# Mutating a nanobody against a CbbQ/NirQ/NorQ/GpvN family protein

The target is a bacterial CbbQ/NirQ/NorQ/GpvN family protein.

Target sequence: MTKEFATAFAQRWVESWNAHDLEKTLSFYSEDFIIETPMALLLYPQSGGTVVGKSEVSKYWAIGLKKNPHLRFELLDVLVGVNSLGIHLFNASSNKKSIELMCFNSDMKVHKSIAIYAE

Starting nanobody: EVQLVESGGGLVQAGGSLRLFCAASGFTLSDSTNAWLRQAPGKRREWVALIRSDGSTYYAKSVKDRFTISRDNAKNTVSLQMNSLKPEDTAIYFCAKYGIVLGHVKYSWGQGTQVTVSS

Backbone model:
């Protein structure tokens, strides 16, 4: 994928999260997408830290937005792979950094992501 | 410094029992979510059991009704009672501490203890 696509995507993704717009955020993802994240282990423990499918992820993310109504990300950098990208994020609420790794399918939807949190 | 030290691993025959212990220092275990995870050879790390600060417990489907997580606040330890052990339970077992701070996951792991279940 191009740097231009990855940068535009990351900007739209951050904007949708900062708007707390769950429907817009989910629109970036395939119906069968999978997210691996320690946050789901804590907020959605039945998942075991891996949430499968847009319906289950919608429930998990709704819990997360309710628990942190002041969630705000700042985009630090975007790293580009063949069919993947890494979004380096700053969480303005916690003053902590994280990474969102994303894998795209042939329709240019995210079908797998991994969240990684700094200490 | 936050530290977690696992112990109690070893070799046990199928159908047997083993109790793992996790000693914590640098923090109070009852103020966080504590978990056991495991990693079998050639497999990814998977969660096994967790206990929340309020005492509620959750188990992976593969170990439900065989394993029991508990916490001893006086000794600042979390333990895992493993009954009816199977060869599939062979893994390195890790103790973990998890927390959520303003939409950010913070966690620590121990070095792990080996459990080997012979047929």
């Amino acid at each position: 994928m191009t740097k231009e696509f990855a940068t535009a995507f990351a900007q739209r993704w951050v904007e949708s999260w900062n708007a707390h717009d769950l429907e817009k955020t989910l629109s970036f993802y395939s119906e069968d997408f999978i997210i691996e994240t320690p946050m789901a282990l804590l907020l959605y423990p039945q998942s075991g830290g891996t949430v499968v499918g847009k319906s289950e992820v919608s429930k998990y993310w709704a819990i997360g937005l309710k628990k942190n109504p002041h969630l705000r990300f700042e985009l630090l950098d975007v790293l580009v792979g063949v069919n993947s990208l890494g979004i380096h994020l700053f969480n303005a609420s916690s003053n902590k950094k994280s990474i969102e790794l994303m894998c795209f399918n042939s329709d240019m939807k995210v079908h797998k992501s991994i969240a990684i949190y700094a200490e | 410094e936050v530290q977690l030290v696992e112990s109690g691993g070893g070799l046990v025959q199928a159908g047997g029992s083993l109790r793992l212990f996790c000693a914590a220092s640098g923090f109070t275990l009852s103020d966080s979510t504590n978990a056991w995870l495991r990693q079998a050879p050639g497999k990814r790390r998977e969660w096994v059991a967790l206990i929340r600060s309020d005492g509620s417990t959750y188990y992976a489907k593969s170990v439900k009704d065989r394993f029991t997580i508990s916490r001893d606040n006086a000794k600042n330890t979390v333990s895992l009672q493993m009954n009816s052990l199977k060869p599939e339970d062979t893994a390195i077992y890790f103790c973990a501490k998890y927390g959520i701070v303003l939409g950010h996951v913070k966690y620590s792991w121990g070095q792990g203890t080996q459990v080997t279940v012979s047929s």

Nothing here has been assayed: all structures and all effects on binding are a model's predictions.

## Round 1: Y58A

The mutation Y58A, in the binder's CDR2, lowers predicted affinity, and the starting design remains the baseline. Alanine gives up a broad aromatic surface, but neither version can be placed on the target with confidence, so no particular contact explains the loss.

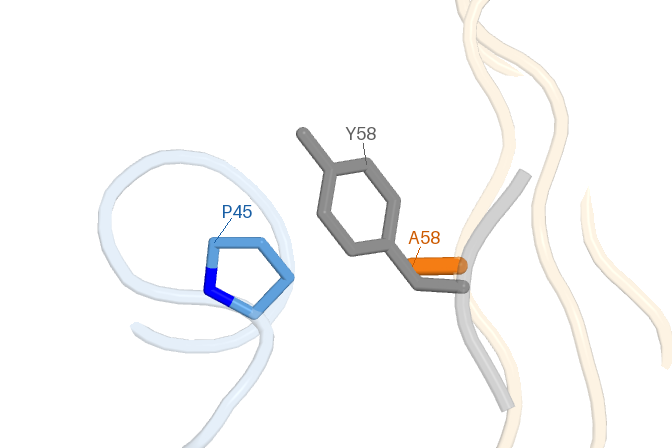
Y58A near target P45, with the old side chain gray, the new one orange and target residues blue. In every panel, a dashed line is a polar contact in that particular model; the discussion ignores those that don't recur across predictions.

## Round 2: Y98W and V105L

With Y98W and V105L together in CDR3, predicted affinity falls, and neither is kept. Both enlarge a side chain, but the binding geometry is still too uncertain to show whether bulk is the problem.

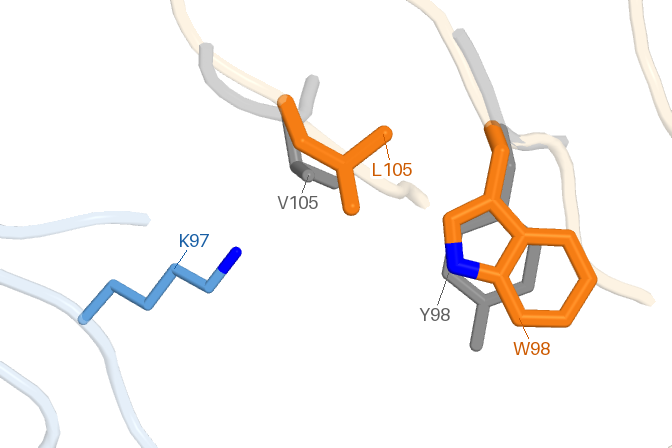
Y98W and V105L with target K97, the old binder superimposed on the new pose.

## Round 3: Y98F and V101Q

The CDR3 pair Y98F and V101Q raises predicted affinity and becomes the baseline. The binder now adopts a credible pose, with F98 against target L41 and L42 and Q101 just grazing target S94. Removing tyrosine's hydroxyl plausibly suits the ring to these nonpolar helix residues, although this round cannot separate the two mutations.

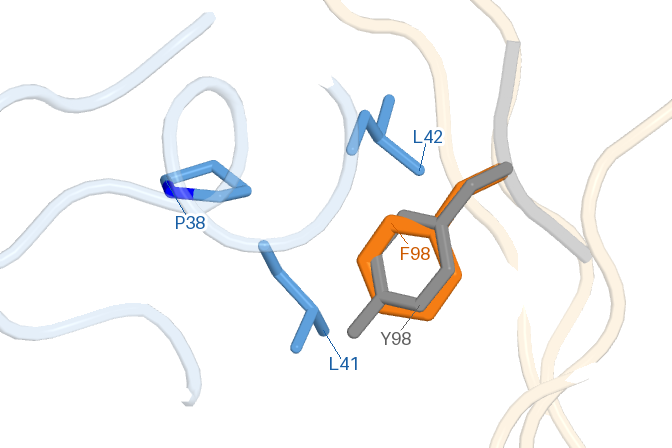
Y98F beside target P38, L41 and L42.

## Round 4: Y107S

Predicted affinity holds about level with Y107S in CDR3, so the baseline keeps its tyrosine. That ring rests on target P38, whereas the short serine makes no lasting contact with the target. The contact appears dispensable: a residue can touch the target without contributing much.

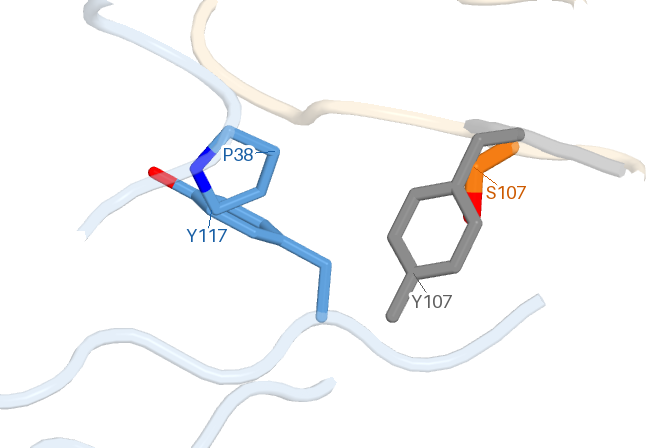
Y107S with target P38 and Y117.

## Round 5: I100E

I100E, in CDR3, sends predicted affinity sharply down and is discarded. The isoleucine lies against target M39, L42 and L43, and with glutamate the binder has no reliable placement. A likely cost, in this version of the loop, is bringing an uncompensated charge onto a hydrophobic patch.

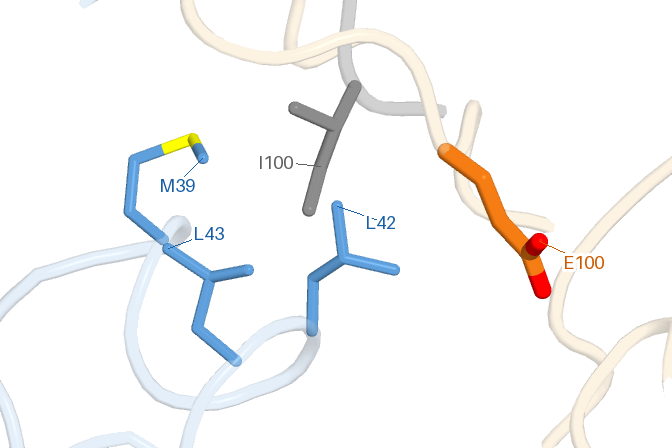
I100E beside target M39, L42 and L43.

## Round 6: I100Q and Y107S

When I100Q is combined with Y107S, predicted affinity rises, and both enter the baseline. Binder Q100 retains contact with target M39 and trades L42 and L43 for a hydrogen bond to N68. S107 again leaves target P38. Elsewhere, binder W47 loses a hydrogen bond to the backbone of target G48, and binder L50 parts from target L41.

Since Y107S alone changes little, glutamine is the probable source of the gain. Its neutral amide can reach a polar partner without burying a charge.

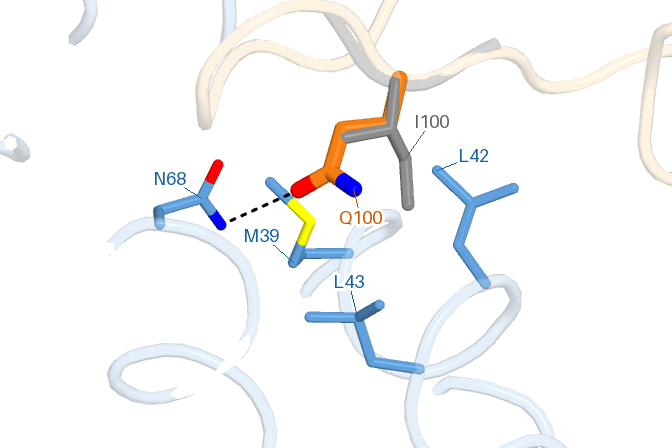
I100Q among target M39, L42, L43 and N68.

## Round 7: Q100E

Predicted affinity falls steeply with Q100E, and glutamine stays. The contact with target M39 and the hydrogen bond to N68 give way to an uncertain pose. The two side chains are nearly the same size, which suggests that this baseline cannot accommodate the charge.

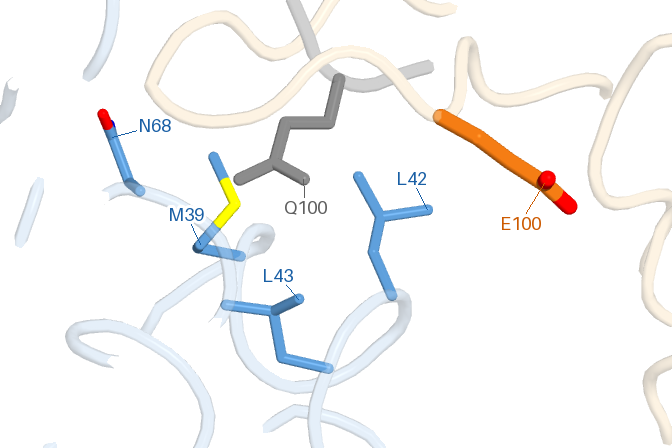
Q100E with target M39, L42, L43 and N68.

## Round 8: L50F and V105W

Pairing L50F in CDR2 with V105W in CDR3 brings a large fall in predicted affinity, and the baseline stands. Binder L50 touches target P45, while V105 nestles among target P38, M39, L42 and Y117. The variant cannot be positioned confidently. Tryptophan may overfill the valine's niche, but the phenylalanine could also be responsible.

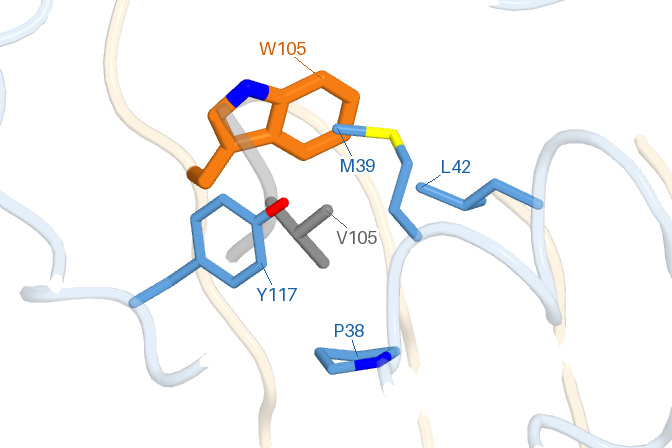
V105W among target P38, M39, L42 and Y117, the variant superimposed on the earlier design's pose.

## Round 9: G99E

G99E, in CDR3, lifts predicted affinity and is carried forward. Glycine and glutamate each only brush target L42, so the contacts do not explain the rise. One possibility is that replacing flexible glycine restricts the loop to more useful shapes.

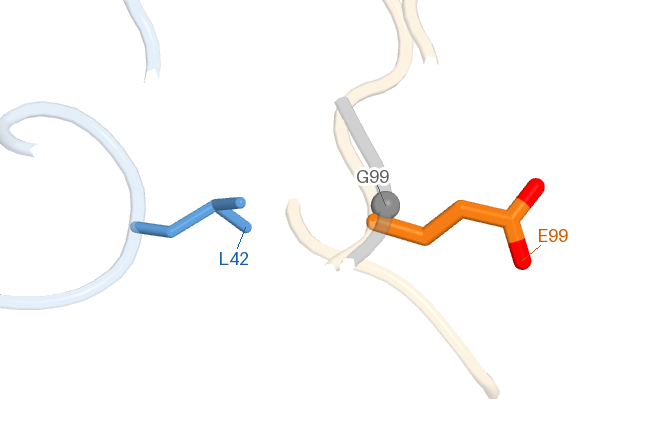
G99E near target L42.

## Round 10: L102G and H104S

Under the CDR3 mutations L102G and H104S, predicted affinity drops, and both are set aside. Binder L102 lies along target S93 and S94 and hydrogen-bonds through its backbone to N91; glycine merely skims N68, S93 and S94. Binder H104 meets target K96, Y117 and A118 and hydrogen-bonds to the A118 backbone; serine keeps only Y117.

A new backbone hydrogen bond from binder G103 to target S93 apparently cannot make up for these losses.

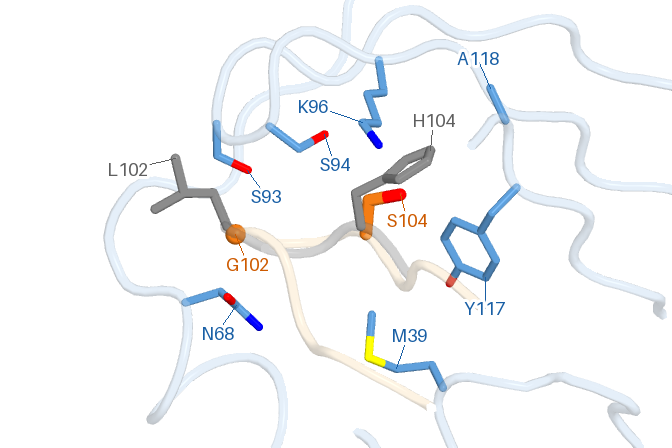
L102G and H104S with target N68, S93, S94, K96, Y117 and A118.

## Round 11: Q100E

Made on the baseline that now carries E99, Q100E raises predicted affinity and is adopted. Like the glutamine in this baseline, E100 lies against target M39 and L42. It also contacts target K67, forms a salt bridge with it and hydrogen-bonds to N68, so its charge has a partner.

The only sequence difference from round 7 is at binder position 99. Replacing that glycine may help the loop present the carboxylate to the lysine. The same mutation can thus have opposite effects depending on its neighbour.

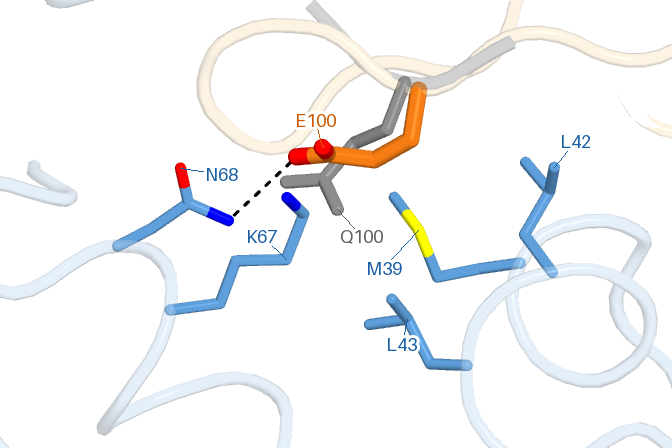
Q100E among target M39, L42, L43, K67 and N68.

## Round 12: E100L

E100L reduces predicted affinity, so glutamate remains. Leucine touches only target M39, giving up L42, the salt bridge to K67 and the hydrogen bond to N68. Although binder G103 gains a backbone hydrogen bond to target N91, a purely nonpolar side chain seems to satisfy only part of this mixed site.

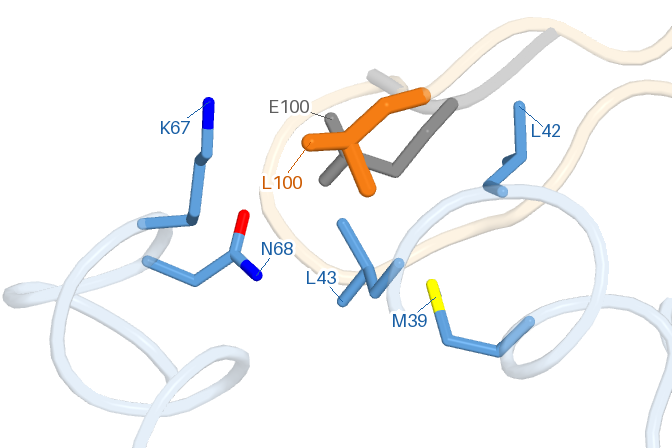
E100L beside target M39, L42, L43, K67 and N68.

## Round 13: F98A and E100R

With F98A and E100R, predicted affinity plunges, and the baseline is unchanged. No dependable pose remains. Alanine removes the ring that covers target P38, L41 and L42, while arginine puts a positive charge where glutamate pairs with target K67. Either could be damaging, and their shares are unresolved.

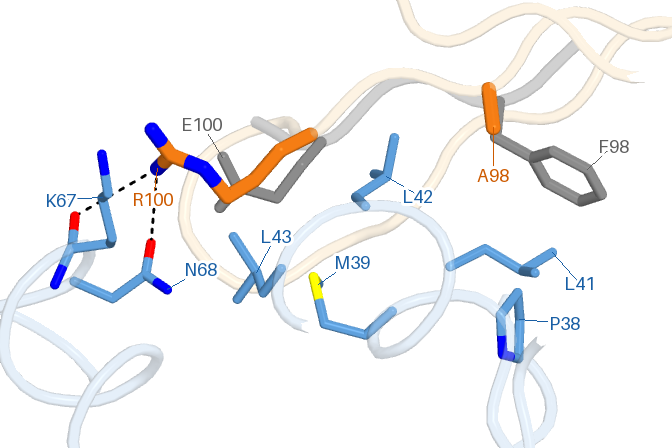
F98A and E100R with target P38, M39, L41, L42, K67 and N68.

## Round 14: H104S

On its own, H104S lowers predicted affinity and is not retained. Serine hydrogen-bonds to target S94 and still touches K96, but loses Y117 and A118, including the backbone hydrogen bond. Histidine's ring probably matters because it offers both a flat surface and a polar group. This mutation may account for at least part of the fall in round 10.

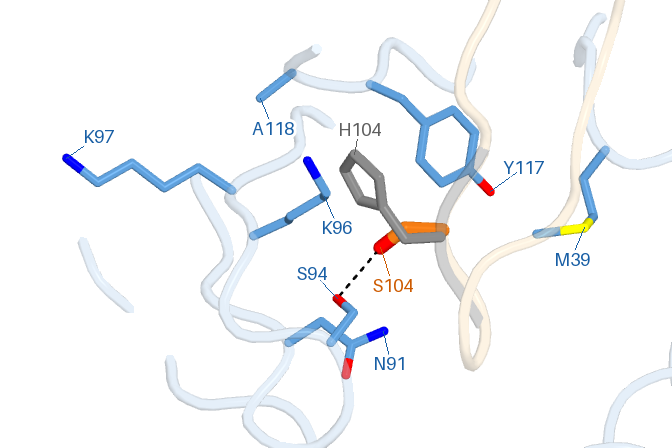
H104S among target S94, K96, Y117 and A118.

## Round 15: E99L

E99L leaves predicted affinity essentially unchanged, and the baseline retains E99. Both side chains make only glancing contact with target L42. Charge therefore seems unimportant at binder position 99, consistent with the idea that the gain in round 9 comes from replacing glycine.

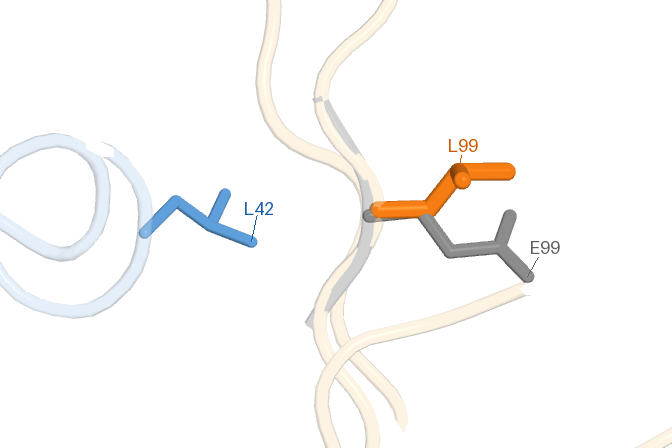
E99L near target L42.

## Round 16: F98Y and E100F

Together, F98Y and E100F cut predicted affinity heavily, and neither is adopted. Binder Y98 covers the same target residues as phenylalanine, P38, L41 and L42, but brings a hydroxyl to that nonpolar surface. Binder F100 touches target M39, L43 and K67 without glutamate's salt bridge or hydrogen bond.

Backbone hydrogen bonds also shift: binder L102 gains them to target N68 and S93, and binder G103 switches from target N68 to N91. The hydroxyl and the lost charge pair may both contribute to the fall.

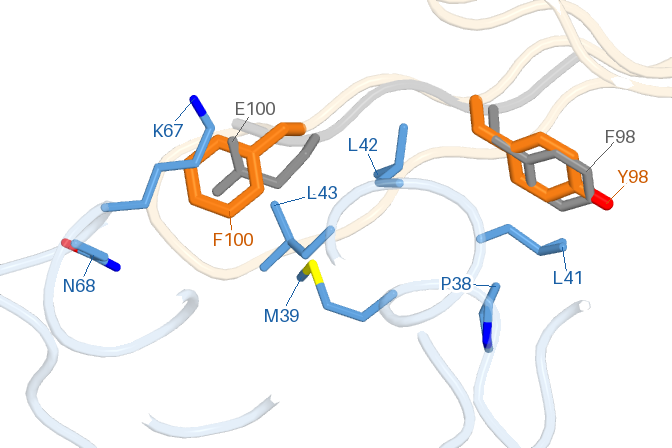
F98Y and E100F with target P38, M39, L41, L42, L43, K67 and N68.

## The resulting design

The best design in the series is the baseline from round 11, which carries Y98F, G99E, I100E, V101Q and Y107S relative to the start. Its predicted affinity is far higher than the starting nanobody's, and its interface is modelled with moderate confidence.

Final sequence: EVQLVESGGGLVQAGGSLRLFCAASGFTLSDSTNAWLRQAPGKRREWVALIRSDGSTYYAKSVKDRFTISRDNAKNTVSLQMNSLKPEDTAIYFCAKFEEQLGHVKSSWGQGTQVTVSS

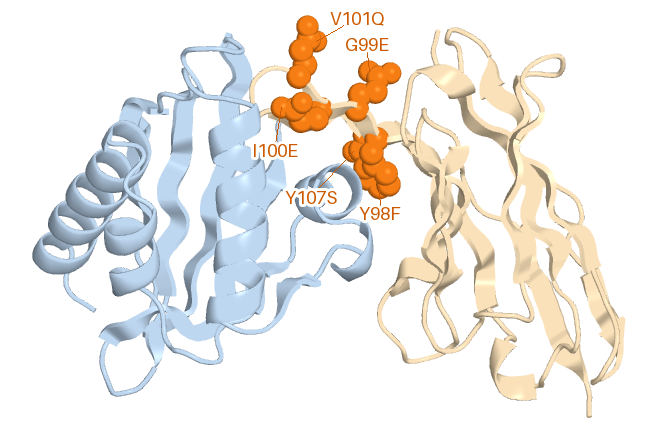
The whole final complex, with the target pale blue, the binder pale orange and side chains that differ from the start as orange spheres.

## What this target wants from a binder

CDR3 carries most of the modelled interface. Around it, binder T33 touches target L42, binder W47 meets target L41 and G48, and binder L50, R52 and Y58 gather around target P45. Binder R44 forms a salt bridge with target E36, though it also lies near the like charge of target K112.

Within CDR3, the predictions favor phenylalanine at 98 and a compact valine at 105 against the target's hydrophobic helix surface around P38 and L42, although both positions are varied only in paired mutations. At 100 they favor glutamate, which reaches target K67 and N68, provided that 99 is not glycine; glutamate and leucine serve about equally there. With G99, neutral glutamine is preferred at 100. They also favor histidine at 104 against target Y117 and A118 and, less certainly, leucine at 102 along target S93 and S94. Position 107 needs no aromatic ring.

The predictions argue against trimming binder Y58 or H104, or exchanging the paired E100 for leucine. On the weaker evidence of double mutations, they also discourage enlarging L50 or V105, replacing F98, and placing arginine or phenylalanine at 100.